How does a small protein grip a surface where greasy side chains, charged groups and the edge of a beta strand lie side by side? It has to cover the nonpolar parts while giving the polar ones partners as good as the water they lose. That is the problem this site on a phosphohistidine phosphatase from the Rhizobium/Agrobacterium group poses for a 76-residue minibinder.

The target sequence is: MRHAQAASSAASGRDFDRTLSDQGYAEAELVADKAIDLGYAPDCLISSTAIRCRQTAEIVRRTVRESLEIEFVDALYNSMPEIYATIIAGQSSNASVMLVGHNPSIDQLLEGLIGSAARRLALAGGYPTAGIAVLDYAPDRSQEGSGWILHDFVKP

The starting binder is: QRRREISLLEVILRAAANVIKLRREILASGSSSDAARREDARLKKTLRRILALFRSYRAGQGPEPFADFVEDFLAQ

All structures and outcomes here are computed predictions, not laboratory measurements. Each step mutates the current lead, the best binder so far, and mutated residues always belong to the binder.

What happens with Ile6 to Thr and Val11 to Ala? The pair is predicted to weaken binding sharply. Loop residue Ile6 lies against the target's Glu71 and Val73, while Val11, in the first helix, nestles among target Val73, Thr86 and Ile87. Both mutations remove nonpolar surface, a plausible cause, but the variant cannot be placed reliably.

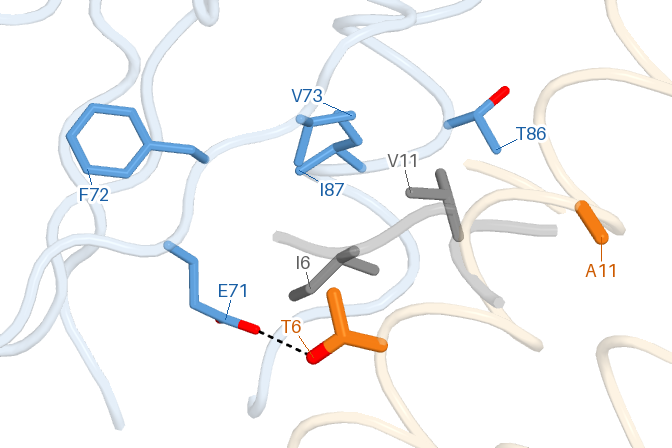
Ile6 to Thr and Val11 to Ala near target Glu71, Val73, Thr86 and Ile87, with old side chains gray, new ones orange and target residues blue. Dashes in these pictures mark polar contacts in a single prediction; the text goes by what most predictions agree on, which may be fewer bonds.

How about Ile12 to Val and Leu53 to Phe? Predicted binding falls steeply, leaving no trustworthy arrangement to inspect. Ile12 only grazes target Thr86, whereas Leu53, in the second helix, rests on target Ile83 and Thr86. A rigid ring may fit poorly there, though either mutation could contribute.

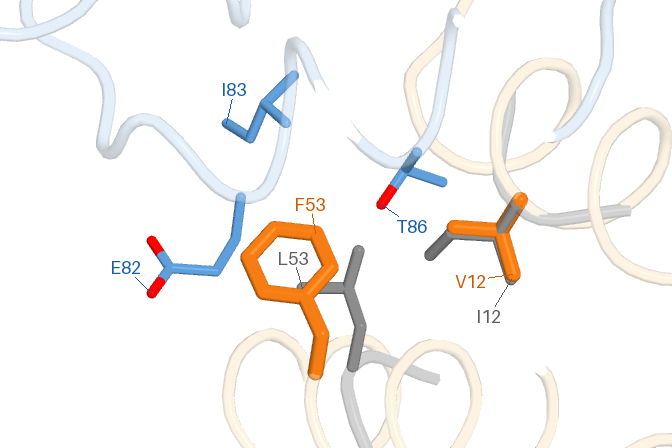
Leu53 to Phe and Ile12 to Val beside target Glu82, Ile83 and Thr86.

What do Ile6 to Tyr and Leu8 to Ile do? They are predicted to weaken binding greatly, and the binder's placement becomes uncertain. Leu8, in the first helix, normally covers target Ala75 and Ile83. Branching nearer the backbone there, or a bulky ring at position 6, may spoil the fit.

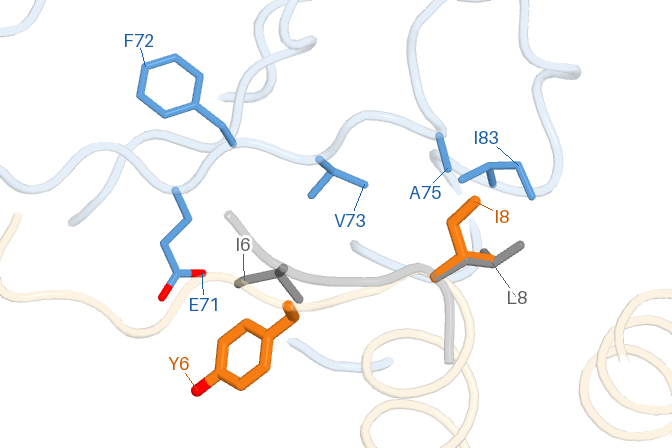
Ile6 to Tyr and Leu8 to Ile, overlaid on the earlier pose, with target Glu71, Val73, Ala75 and Ile83.

What if two charges are reversed, Glu5 to Arg and Glu39 to Arg? This is predicted to weaken binding. In the loop, Glu5's salt bridge to target Arg54 gives way to neighboring positive charges. In the second helix, position 39 loses its hydrogen bond and packing with target Tyr137. Binder Arg2 gains contacts with target Glu69 and Ile70, but the starting design remains the current lead.

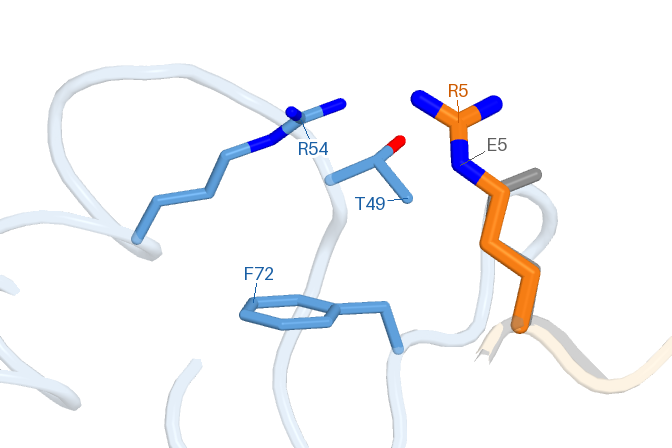
Glu5 to Arg near target Thr49, Arg54 and Phe72.

What comes of Arg2 to Pro and Ala35 to Arg? Together they are predicted to strengthen binding, and both are kept. Neither original residue holds the target steadily. Now Pro2 brushes target Ile70, while Arg35, in the second helix, lies against target Asp140 and forms a salt bridge with it. Binder Arg38 pairs with that aspartate too. Charge pairing is a likely explanation, although proline may also help by stiffening the loop.

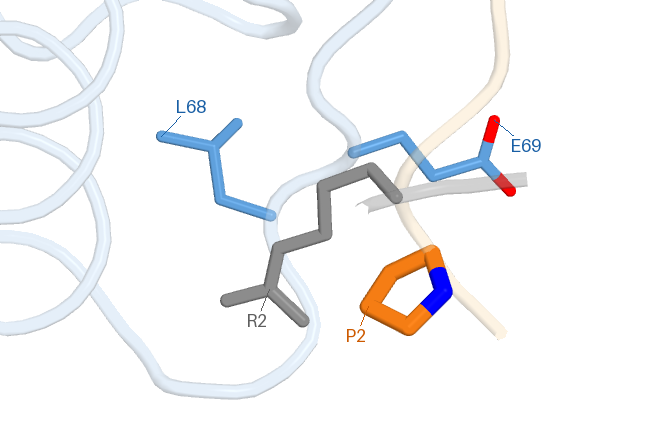
Arg2 to Pro near target Leu68 and Glu69, with the old binder overlaid on the new pose.

And Ser32 to Thr with Ala59 to Pro? These loop mutations are predicted to strengthen binding and join the current lead. Neither position has a lasting target contact before or after, and binder Glu39 stops packing against target Tyr137 while keeping its hydrogen bond. The contacts do not explain the gain.

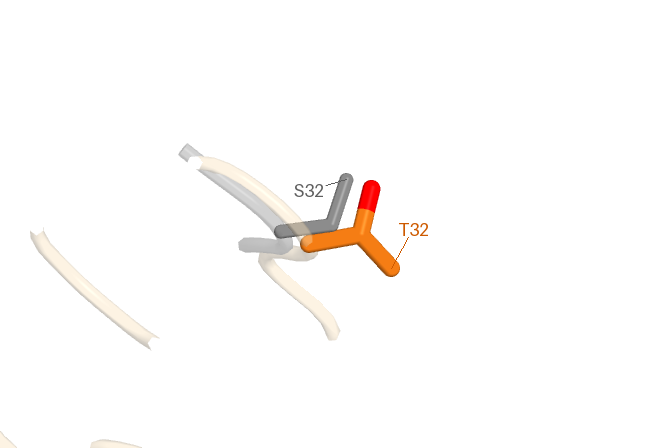
Ser32 to Thr, with no target residue close enough to draw.

How do Val11 to Thr and Glu39 to Pro fare? Modelled binding is far weaker, with no dependable bound structure. Threonine resembles valine in shape but would bring a hydroxyl toward target Val73 and Ile87. Proline cannot supply Glu39's hydrogen bond to target Tyr137 and may distort the helix.

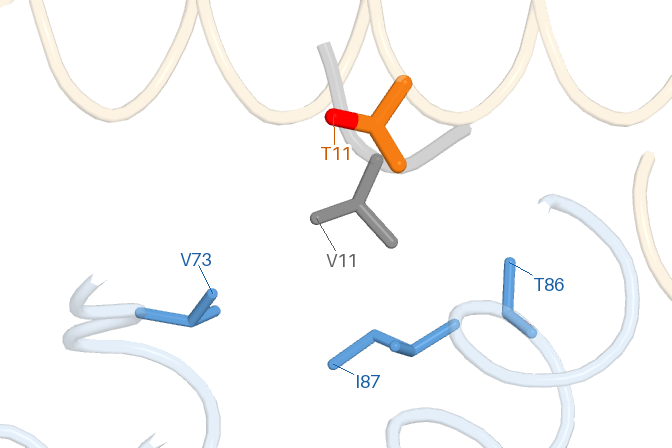
Val11 to Thr, overlaid on the earlier pose, with target Val73, Thr86 and Ile87.

What follows from Arg4 to Val and Leu53 to Arg? The step is predicted to weaken binding severely, and no convincing complex emerges. Loop residue Arg4 hydrogen-bonds to target Phe72 backbone to backbone, which valine could in principle also do. Suspicion therefore leans toward placing a charge where Leu53 meets target Ile83 and Thr86.

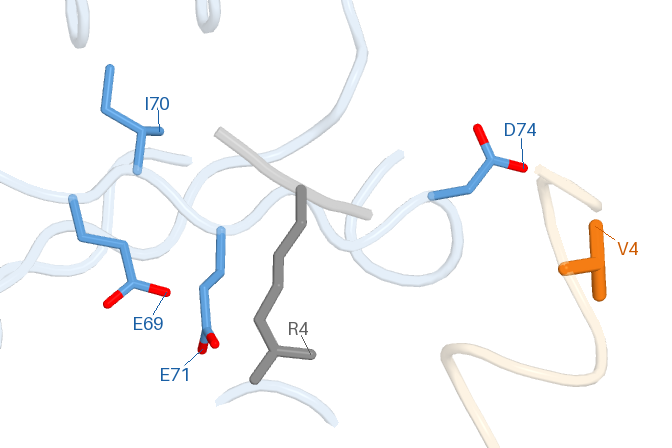
Arg4 to Val, overlaid on the earlier pose, with target Glu69, Ile70, Glu71 and Asp74.

What about Ala15 to Ser and Ile50 to Arg? Binding is expected to be much weaker, and the binder's position is unresolved. Ala15, in the first helix, sits against target Thr86 and Ala89, and Ile50, in the second, skims that same threonine. Both replacements are more polar and may be costly to shield from water.

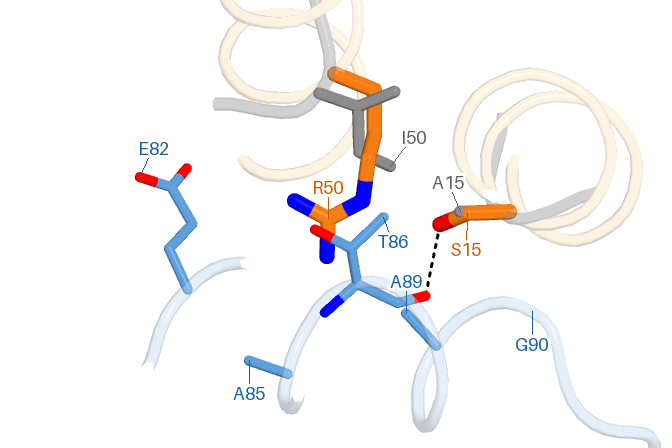
Ala15 to Ser and Ile50 to Arg near target Glu82, Thr86 and Ala89.

Where do Lys45 to Arg and Tyr57 to Gln take the design? They are predicted to strengthen binding, so both carry forward. These second-helix positions have no steady hold on the target in either form. Binder Glu39 regains its packing against target Tyr137, which hints at an indirect effect without establishing one.

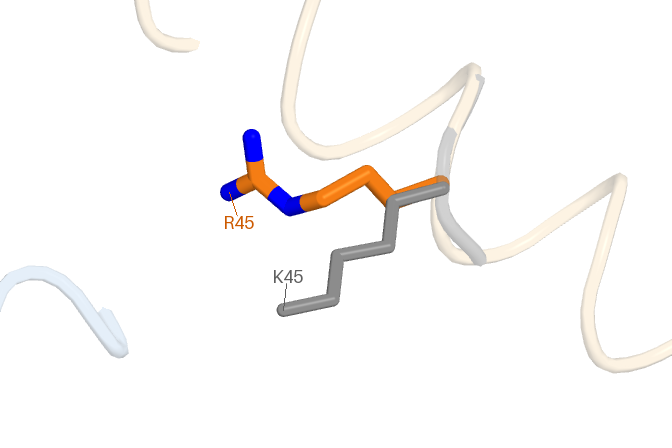
Lys45 to Arg, with no target residue near enough to show.

What is the effect of Glu5 to Tyr and Ile6 to Leu? Predicted binding is essentially unchanged, and the current lead stays. Tyr5 trades the salt bridge with target Arg54 for a hydrogen bond and leans on target Thr49 and Phe72. Leu6 preserves isoleucine's contacts with target Glu71 and Val73 and the backbone bond to Phe72. The exchange appears roughly even.

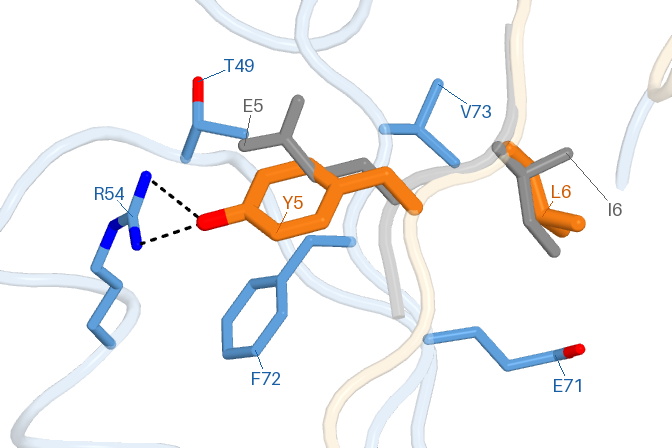
Ile6 to Leu and Glu5 to Tyr with target Thr49, Arg54, Phe72 and Val73.

How does the binder respond to Glu39 to Gln and Ile50 to Met? The pair is predicted to weaken binding. Gln39 lets go of target Tyr137, and Met50 grazes target Ala89 but no longer Thr86. Binder Arg38 also loses its salt bridge to target Asp140, Arg42 its packing on Tyr137, and Leu53 its packing on Thr86. Since glutamine and arginine both lose the tyrosine contact, the carboxylate at position 39 may matter.

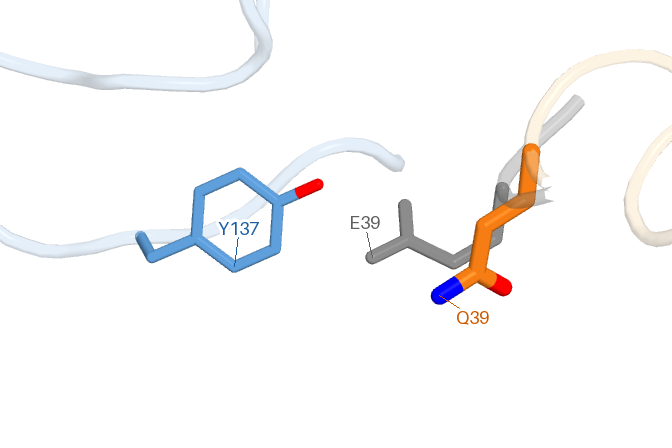
Glu39 to Gln beside target Tyr137.

What do Val11 to Asn and Arg14 to Lys bring? A large drop in predicted binding. Polar Asn11 still meets target Ile87 but loses Val73 and Thr86. In the same helix, Lys14 settles against target Gly90 instead of making arginine's salt bridge to target Glu71, perhaps for lack of reach. A new backbone bond between binder Arg4 and target Ile70 apparently cannot compensate.

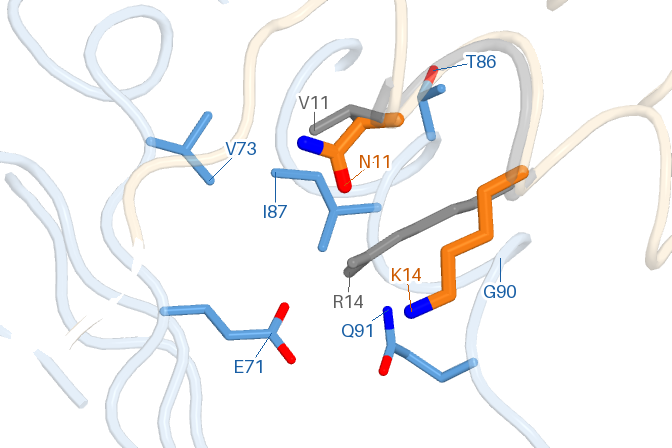
Val11 to Asn and Arg14 to Lys with target Glu71, Val73, Ile87 and Gly90.

What happens with Leu8 to Thr and Val11 to Leu? They are predicted to weaken binding substantially. The shorter Thr8 hardly reaches target Ala75 and Ile83, which leucine covers. Leu11 keeps target Val73 and Ile87 but loses Thr86, suggesting that shape matters alongside greasiness.

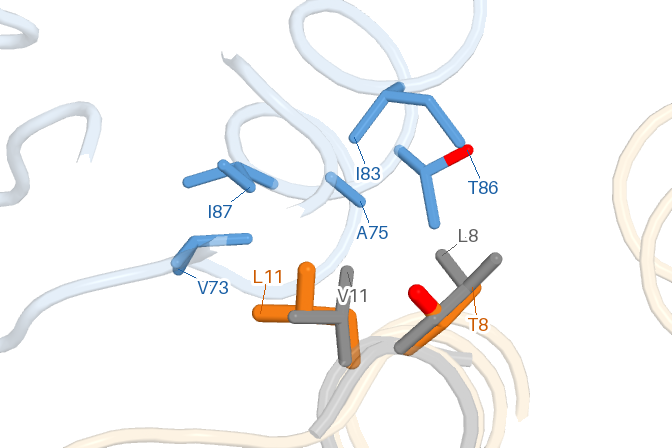
Val11 to Leu and Leu8 to Thr with target Val73, Ala75, Ile83, Thr86 and Ile87.

And Glu5 to Arg paired with Ile6 to Leu? Computed binding stays about level, and neither mutation is kept. Arg5 sits near the like charge of target Arg54 but finds a salt bridge with target Asp74, while Leu6 retains isoleucine's contacts. This suggests that Glu39 to Arg may be the costlier half of the earlier charge reversal, though the surrounding sequence differs.

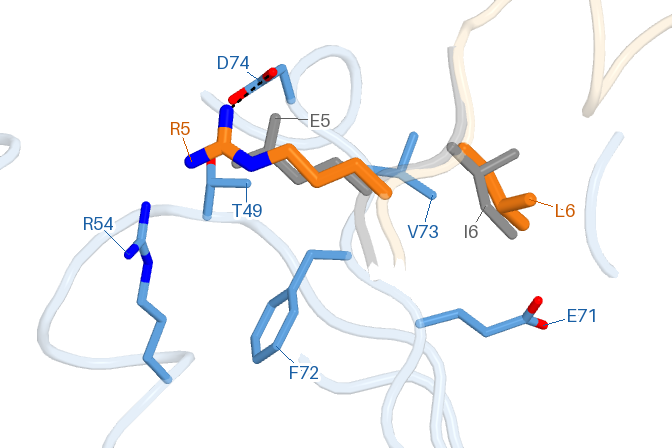
Ile6 to Leu and Glu5 to Arg with target Arg54, Glu71, Val73 and Asp74.

What results from Arg14 to His and Ala15 to Asp? This step is predicted to weaken binding drastically, with no reliable placement on the target. Histidine, shorter and mostly neutral, is unlikely to maintain the salt bridge to target Glu71. Aspartate would push a charge into alanine's place against target Thr86 and Ala89.

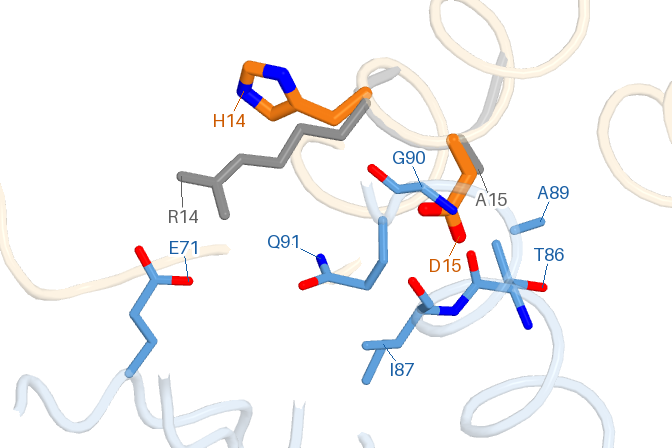
Ala15 to Asp and Arg14 to His, overlaid on the earlier pose, with target Glu71, Thr86 and Ala89.

The best design overall combines Arg2 to Pro, Ser32 to Thr, Ala35 to Arg, Lys45 to Arg, Tyr57 to Gln and Ala59 to Pro. It has a confidently modelled interface and is predicted to bind far better than the start.

Its sequence is: QPRREISLLEVILRAAANVIKLRREILASGSTSDRARREDARLKRTLRRILALFRSQRPGQGPEPFADFVEDFLAQ

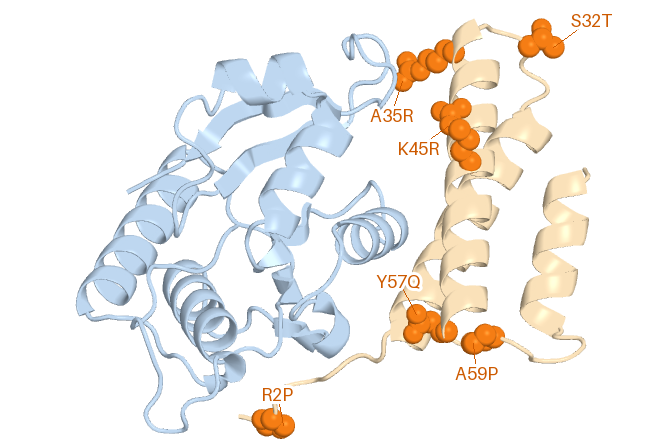
The final complex, with the target pale blue, the binder pale orange and side chains that differ from the start as orange spheres.

For this target, the predictions favor a closely fitted nonpolar core: binder Leu8, Val11, Ala15 and Leu53 against target Val73, Ala75, Ile83, Thr86, Ile87 and Ala89. Beside it, the backbones of binder residues 4 and 6 pair with the target strand at Phe72. Position 6 accepts isoleucine or leucine, and position 5 tolerates quite different side chains.

Around that core, they favor matched polar partners: binder Arg14 with target Glu71, Asn18 with the target backbone at Ala89 and Gln91, Glu39 and Arg42 with target Tyr137, and Arg35 and Arg38 with target Asp140. They disfavor adding polarity or charge to the core, reshaping its side chains, and replacing binder Arg14 or Glu39. Because the mutations come in pairs, each preference at a single position remains an inference.